The target is an AraC family transcriptional regulator from Listeriaceae, possibly a single domain of it: PKKEAATSSKTSGEHKEIKQAIRYIKKNIHRSITLEEVANHVYLSPFYLSKLFKNELNINFINYVNEQKMLYAKEQLEKSDWAVHTIAKNLGFSRASYFCKVFKKEFKMTPKEYRDSLK

The starting design is a 93-residue minibinder: DVKKKFKQFKKIADHLVKMFKELEKKLKKAKSKEERKKIKKEIKDVQFYLEDLSAQVEQFYEENGLEGNPFYKFLKKMFAKLKKKIKKALNQN

Predicted structure:
């Protein structure tokens, strides 16, 4: 019986692949990450990986990646004096304005507002 | 490269359109509630992947300052049309 038999334990196989995808995302959080590259890493089609994120985490791939990046950004705003644009660049965002848009969507305030709120 | 990225995104989008059209045909031919429910579940999986693709396209073009790019506008129109068709199919019996 091969993988295409589709009668194997879904929870065991799907937990391994989603864990591998999450580990890959974490290791590569400093740059742009695509669904296609992660799917290739875990030997799945992009469609199936997207389905796996829906079923296991109830979040689409890109929002998951951005959520993880925003947690890292929040930590850097707390711990460092790095400029907002430097934090954005270190997370693979080409434009600070887009980074700020994503941050505000996640935390309901801009990175600057967040840092100022810690004073 | 912007052209290379557009071709990659469009290829995936074309595949989704094909998948949806096949499912739409099956839905029109379905004779039982059980069969329709199963097909609609597959259409919802396509819907979810389309949302993921749409978000990836948005991020690529906006992150690179290409909000006005014709390829981006084309993809957004394509996604909007497909989203509308999917919504209609999910609301039909």
């Amino acid at each position: 019986p091969k993988k295409e038999a589709a009668t194997s334990s879904k929870t065991s196989g799907e937990h391994k692949e989603i864990k591998q995808a999450i580990r890959y995302i974490k290791k590569n959080i400093h740059r742009s990450i695509t669904l296609e590259e992660v799917a290739n890493h875990v030997y799945l089609s992009p469609f199936y990986l997207s389905k796996l994120f829906k079923n296991e985490l109830n979040i689409n791939f890109i929002n998951y990646v951005n959520e993880q990046k925003m947690l890292y950004a929040k930590e850097q705003l707390e711990k460092s004096d790095w400029a907002v644009h430097t934090i954005a660049k270190n997370l693979g965002f080409s434009r600070a304005s887009y980074f700020c848009k994503v941050f505000k969507k996640e935390f309901k305030m801009t990175p600057k507002e967040y840092r100022d709120s810690l004073k | 490269d912007v052209k290379k990225k557009f071709k990659q995104f469009k290829k995936i989008a074309d595949h989704l359109v094909k998948m949806f059209k096949e499912l739409e045909k099956k839905l029109k031919k379905a004779k039982s509630k059980e069969e329709r429910k199963k097909i609609k579940k597959e259409i919802k999986d396509v819907q979810f992947y389309l949302e993921d693709l749409s978000a990836q396209v948005e991020q690529f073009y906006e992150e690179n300052g290409l909000e006005g790019n014709p390829f981006y506008k084309f993809l957004k129109k394509m996604f909007a049309k497909l989203k509308k068709k999917i919504k209609k199919a999910l609301n039909q019996n």

The binder meets the target mainly through its second helix. At one end, binder D45 pairs with target K51 and K54, while binder F48 and Y49 lie against the surface around target F47 and S50. In the middle, binder D52 hydrogen-bonds to target S50 and the backbone of F61 and I62. At the other end, binder E58, Q59, E62, E63 and E67 face a patch that includes the target's aromatic F93 and Y98 and positively charged R95 and K101.

All structures and binding outcomes here are computed, not measured. Each variant is compared with the baseline, the best design up to that point.

## Variant 1: Y49, Q59 and G65

Introducing Y49→K/Q59→R/G65→N into the binder sharply lowers its predicted affinity, and no reliable bound structure emerges. In the baseline, Y49 rests against target L35, P46, F47 and S50, Q59 lies on target Y98, and G65 only grazes target R95. Lysine trades a broad ring for a flexible, charged chain on a mostly nonpolar patch. That is a plausible cause, though the substitutions cannot be judged separately.

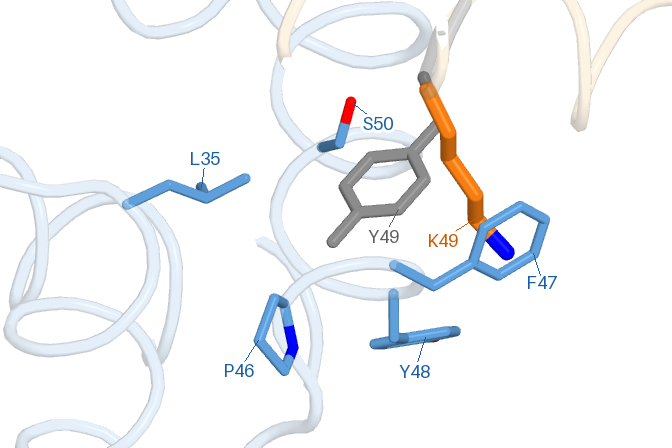
Y49→K, laid onto the earlier design's pose near target L35, P46, F47 and S50, with the old side chain gray, the new one orange and target residues blue. In every panel, a dashed line is a polar contact in that particular model; the description keeps to bonds found in a majority of the models.

## Variant 2: A55, Q59 and E67

The computed verdict on A55→V/Q59→R/E67→H is greatly reduced binding, again without a dependable pose. The small A55 sits against target I62, where a branched valine may not fit. Arginine brings positive charge toward an already positive region, and histidine gives up the negative charge that pairs loop residue E67 with target R95. Any of these could contribute.

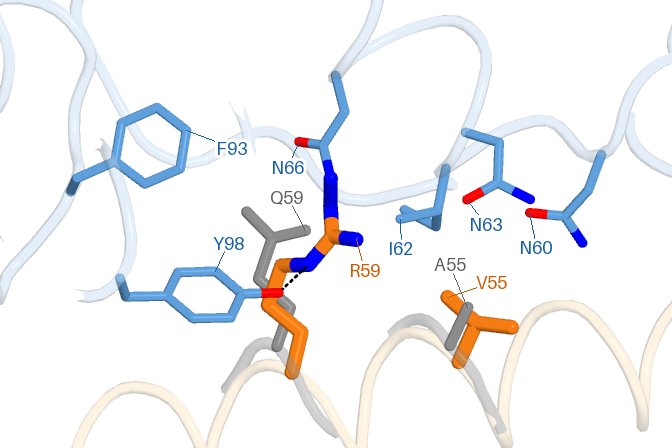
Q59→R and A55→V, with target N60, I62, N66, F93 and Y98.

## Variant 3: D52 and E62

Incorporating D52→M/E62→G is expected to cut affinity steeply, leaving the binder's placement uncertain. Methionine cannot reproduce the hydrogen bonds from D52 to target S50 and the F61 and I62 backbone. Glycine removes the E62 side chain, which lies on target Y98 and forms a salt bridge with K101. The variant probably weakens two separate anchors at once.

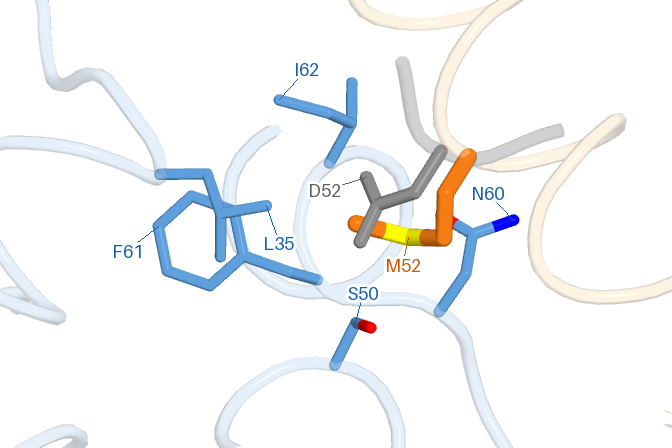
D52→M, with target L35, S50, N60, F61 and I62.

## Variant 4: Y49

Introducing Y49→S lowers the binder's predicted affinity. Tyrosine spans target L35, P46, F47 and S50, whereas serine makes no consistent contact. Because this substitution comes alone, the loss belongs to position 49. Serine appears too short and polar to cover the patch.

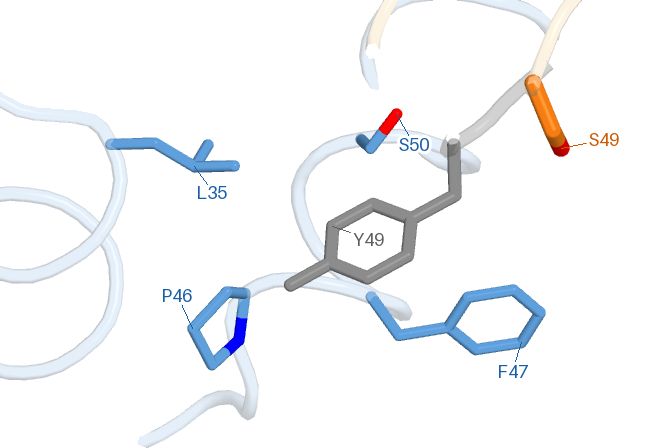
Y49→S, with target L35, P46, F47 and S50.

## Variant 5: K44, D52 and E63

The modelled verdict on K44→D/D52→Y/E63→Y is much weaker binding, with no trustworthy pose. K44 only brushes target K54, so it has little contact to lose. D52 holds the central hydrogen bonds, and E63 lies along target F93, S94 and Y98, bonding to the S94 backbone. Bulky rings may disturb both sites, but the new contacts are unknown.

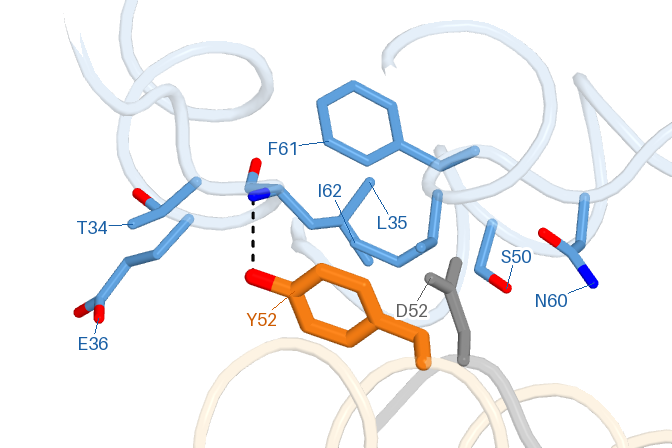
D52→Y, with target L35, S50, N60, F61 and I62.

## Variant 6: F48

Incorporating F48→N is predicted to boost affinity. Phenylalanine rests against target K54, I59 and N60. Asparagine keeps the K54 contact and hydrogen-bonds to both the side chain and backbone of target S50. The new bonds seem to outweigh the lost ring packing and the loss of binder D45's salt bridge to target K54. This variant becomes the baseline.

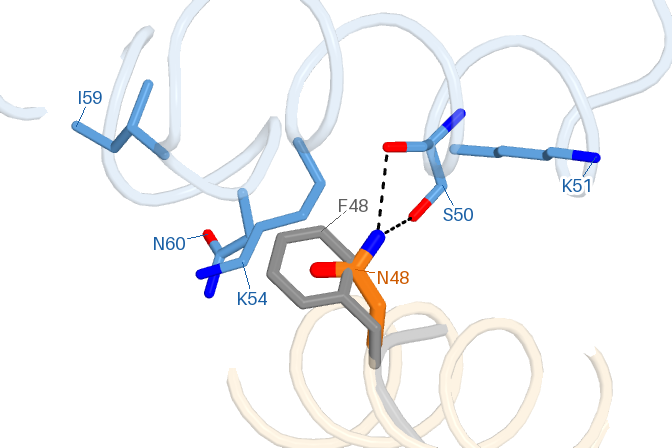
F48→N, with target S50, K51, K54, I59 and N60.

## Variant 7: Q56 and E63

Introducing Q56→E/E63→Q raises the binder's predicted affinity. Q56 lies against target I62, while E56 only skims target T34 and L35. Q63 keeps what E63 had: packing on target F93 and Y98 and backbone-mediated hydrogen bonds with S94. A neutral amide may be easier to bury beside aromatic rings, but the contacts show no clear reason for the gain. Both substitutions join the baseline.

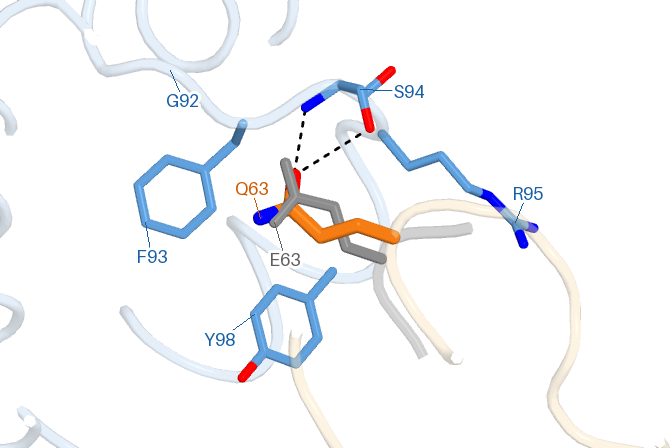
E63→Q, with target G92, F93, S94, R95 and Y98.

## Variant 8: E58, E62 and E67

The predicted verdict on E58→T/E62→R/E67→V is reduced binding. In the baseline, E58 and E62 pair with target K101, and E67 with target R95. T58 and V67 make no lasting contact, while R62 stays on target Y98 but puts its positive charge near K101. Binder Q63 also loses its bond to the target S94 backbone. Poorer charge matching is the likely explanation.

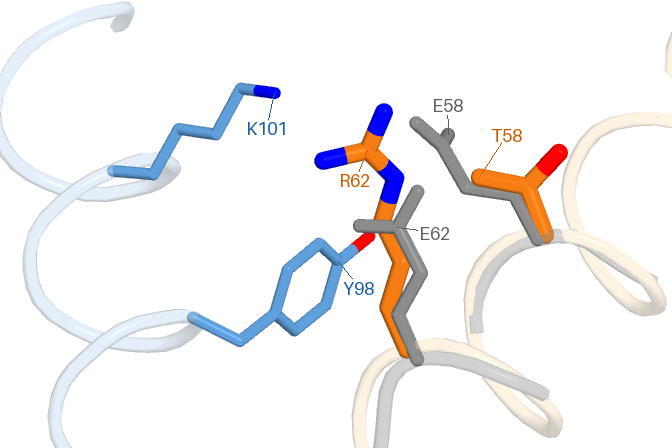
E62→R and E58→T, with target Y98 and K101.

## Variant 9: Y49, E58 and E67

Incorporating Y49→L/E58→F/E67→A is expected to reduce affinity severely. Leucine still reaches target F47 and S50 but misses L35 and P46. F58 finds target Y98 at the cost of the K101 salt bridge, and A67 loses the bridge to target R95. Binder N48's hydrogen bonds to target S50 also disappear. Neither the new ring contact nor new contacts from binder E56 to target T34 and L35 appear to compensate.

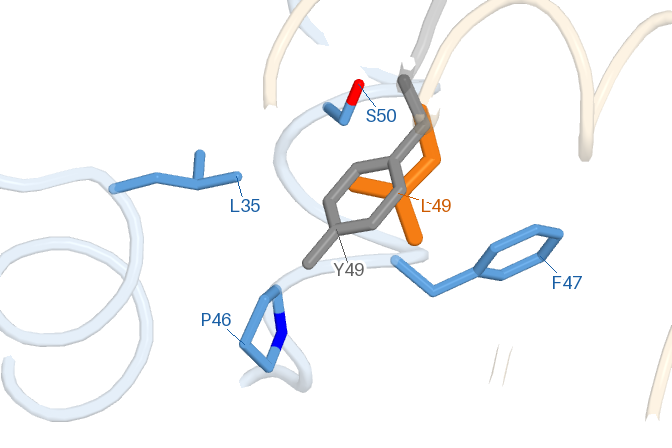
Y49→L, with target L35, P46, F47 and S50.

## Variant 10: D45, Y49 and E58

Introducing D45→N/Y49→V/E58→K sharply lowers predicted affinity, and the complex has no convincing arrangement. Asparagine removes the charge that pairs D45 with target K51. Valine offers much less surface than tyrosine, and K58 reverses a charge facing target K101. Each is a plausible liability, so none can be singled out.

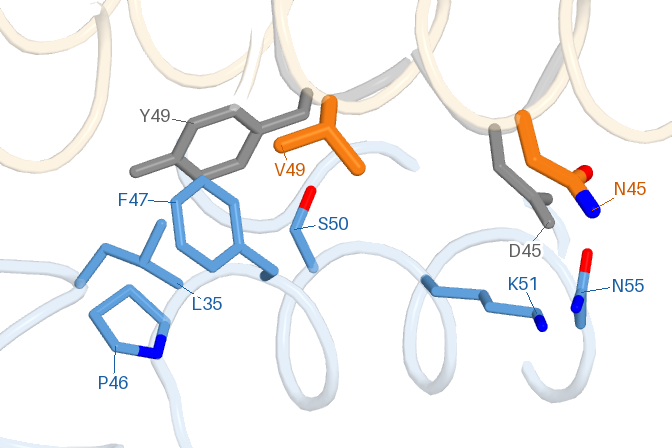
Y49→V and D45→N, with target L35, P46, F47, S50 and K51.

## Variant 11: I12

The computed verdict on I12→T is essentially unchanged binding. The position is in the binder's first helix, and neither side chain holds a contact with the target, which probably explains the indifference. The baseline keeps I12.

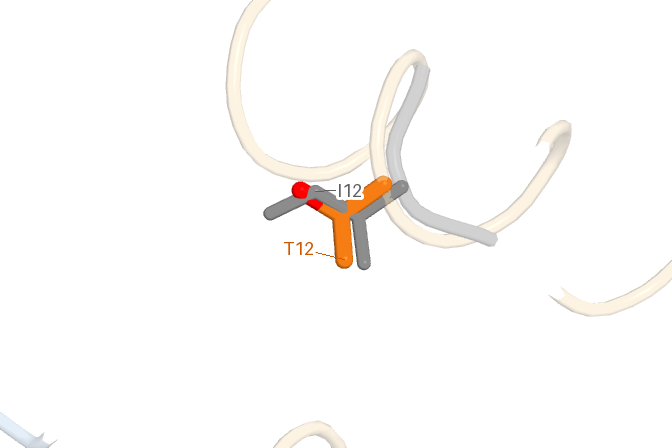
I12→T, with no target residue close enough to be drawn.

## Variant 12: E51 and D52

Incorporating E51→Q/D52→Y is predicted to reduce affinity. Position 51 only grazes target N60 either way. Y52 packs against target L35, F61 and I62 but loses aspartate's hydrogen bonds, and binder Y49 slips off target P46. Elsewhere, binder E56 gains contact with target I62, and binder Q59 bonds to target N66. Tyrosine can evidently be accommodated here, but packing seems a poor substitute for a carboxylate that satisfies the target's backbone.

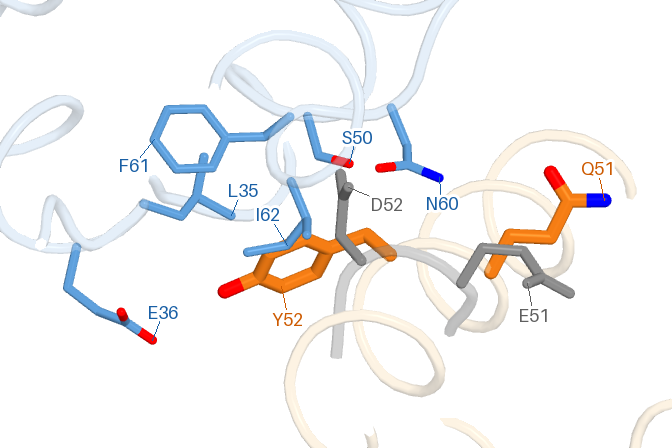
D52→Y and E51→Q, with target L35, S50, N60, F61 and I62.

## Variant 13: V46, N48 and Q63

Introducing V46→S/N48→D/Q63→K greatly lowers the binder's predicted affinity. Position 46 remains in marginal contact with target F47. D48 stays against target K54 but loses the bonds to S50, perhaps because aspartate lacks asparagine's hydrogen-bond donor. K63 keeps target Y98 but leaves F93 and S94, bonding instead to S32 and the G92 backbone. The loss may reflect disruption at both ends of the interface.

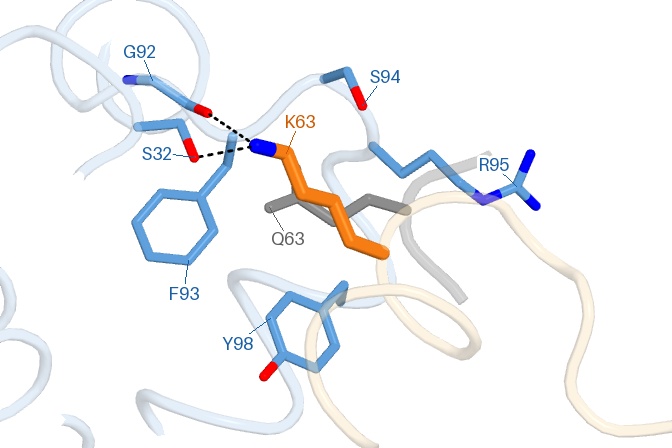
Q63→K, with target S32, G92, F93, S94 and Y98.

## Variant 14: V46, Q59 and E67

The modelled verdict on V46→S/Q59→I/E67→W is weaker binding. S46 grazes target F47 as valine does, and I59 keeps the contact with target Y98. W67 only brushes target R95 and S97, giving up the R95 salt bridge, and binder E62 loses its backbone bond to R95. New hydrogen bonds from binder K41 and E51 to target N55 and N60, respectively, apparently do not offset this.

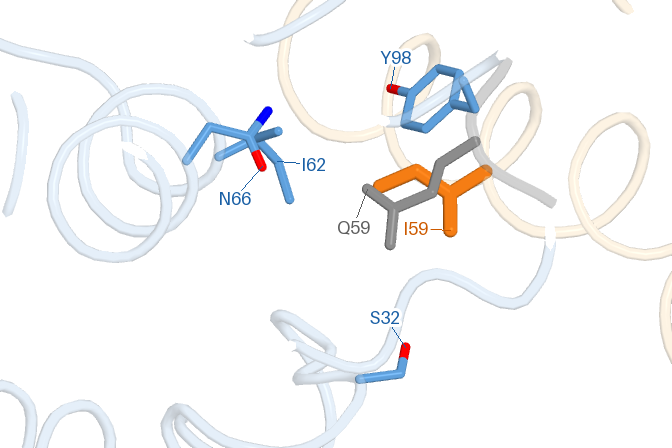
Q59→I, with target S32, I62, N66 and Y98.

## Variant 15: N48, E51 and Q59

Incorporating N48→M/E51→D/Q59→M is expected to reduce affinity substantially. M48 still lies on target K54 and bonds to S50 through its own backbone, but its side chain cannot replace asparagine's hydrogen bonds. D51 remains barely in touch with target N60, and M59 stays on target Y98. Position 48 is the likeliest cause, although the modest contact changes do not fully explain so large a drop.

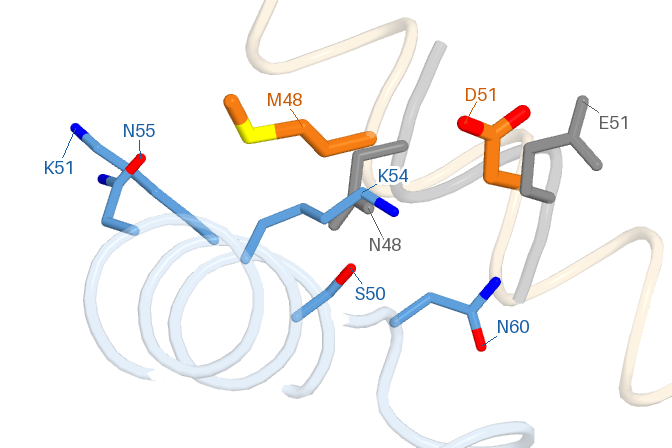
N48→M and E51→D, with target S50, K51, K54 and N60.

## Variant 16: A55, P70 and K85

Introducing A55→G/P70→E/K85→A raises the binder's predicted affinity. Glycine leaves only slight contact with target I62, and binder D52 stops packing on that residue. Meanwhile, binder E51 gains a hydrogen bond to target N60, binder E56 settles on target T34, and binder Q59 bonds to target S32. Removing a methyl group may let the helix reseat. However, positions 70 and 85, in the third helix and without steady target contacts, could act through the fold or overall charge. All three substitutions carry forward.

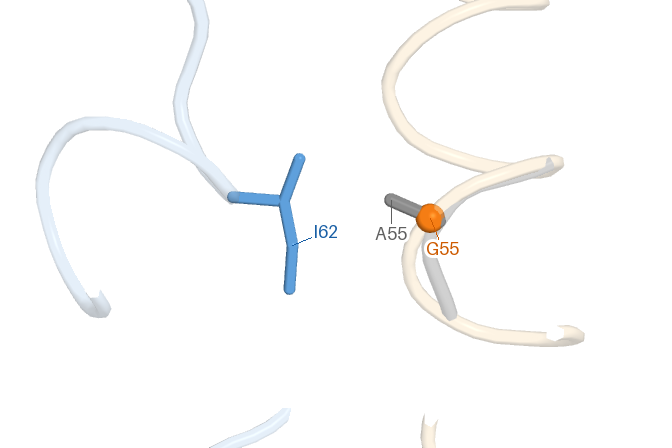
A55→G, with target I62.

## Variant 17: D1 and E62

The predicted verdict on D1→S/E62→H is roughly unchanged binding. Position 1 makes no steady contact either way. H62 keeps the packing on target Y98 but loses the K101 salt bridge. Binder Q63 gains a bond to the target G92 backbone, while binder V46 loses its packing on target F47. That salt bridge may be dispensable while binder E58 is still available to pair with target K101. The baseline stays as it is.

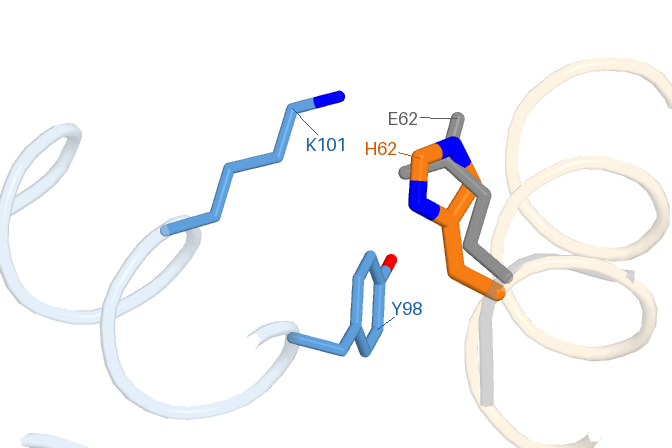
E62→H, with target Y98 and K101.

## The final design

The best design is variant 16, which carries F48→N/A55→G/Q56→E/E63→Q/P70→E/K85→A. It is predicted to bind far better than the starting design, with a confidently modelled interface.

Its sequence is: DVKKKFKQFKKIADHLVKMFKELEKKLKKAKSKEERKKIKKEIKDVQNYLEDLSGEVEQFYEQNGLEGNEFYKFLKKMFAKLKKAIKKALNQN

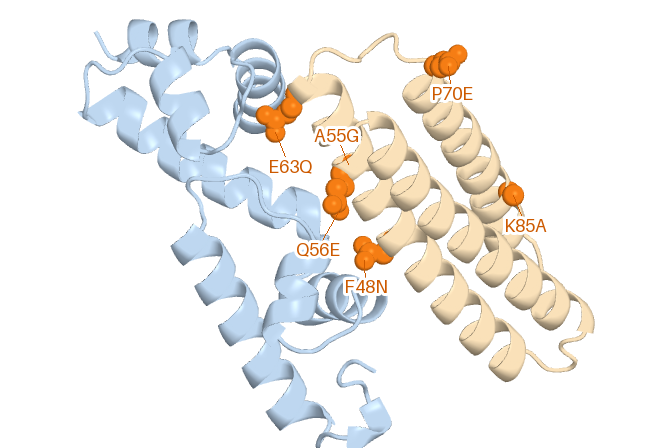
The whole final complex, with the target pale blue, the binder pale orange and side chains that differ from the start as orange spheres.

## What this target wants

The predictions favor a helix that combines aromatic packing with compact polar side chains. The clearest evidence comes from single substitutions: asparagine at binder position 48 to hydrogen-bond with target S50, and tyrosine at 49 to cover target L35, P46 and F47. Binder M19, D45 and V46 complete the packing around target F47. At the center, the predictions favor aspartate at binder position 52, bonding to target S50 and the F61 and I62 backbone.

Further along, the favored binder has a small residue at 55 and glutamines at 59 and 63 against target Y98, with Q63 also engaging target F93 and S94. Its acidic D45, E58 and E62 face target K51 and K101, although histidine appears tolerated at 62. These preferences are less certain because they come from combined substitutions.

The predictions argue against shrinking binder Y49, replacing the hydrogen-bonding groups at 48 or 52, removing several acidic residues together, including E67, and placing positive charge near target K101 or R95.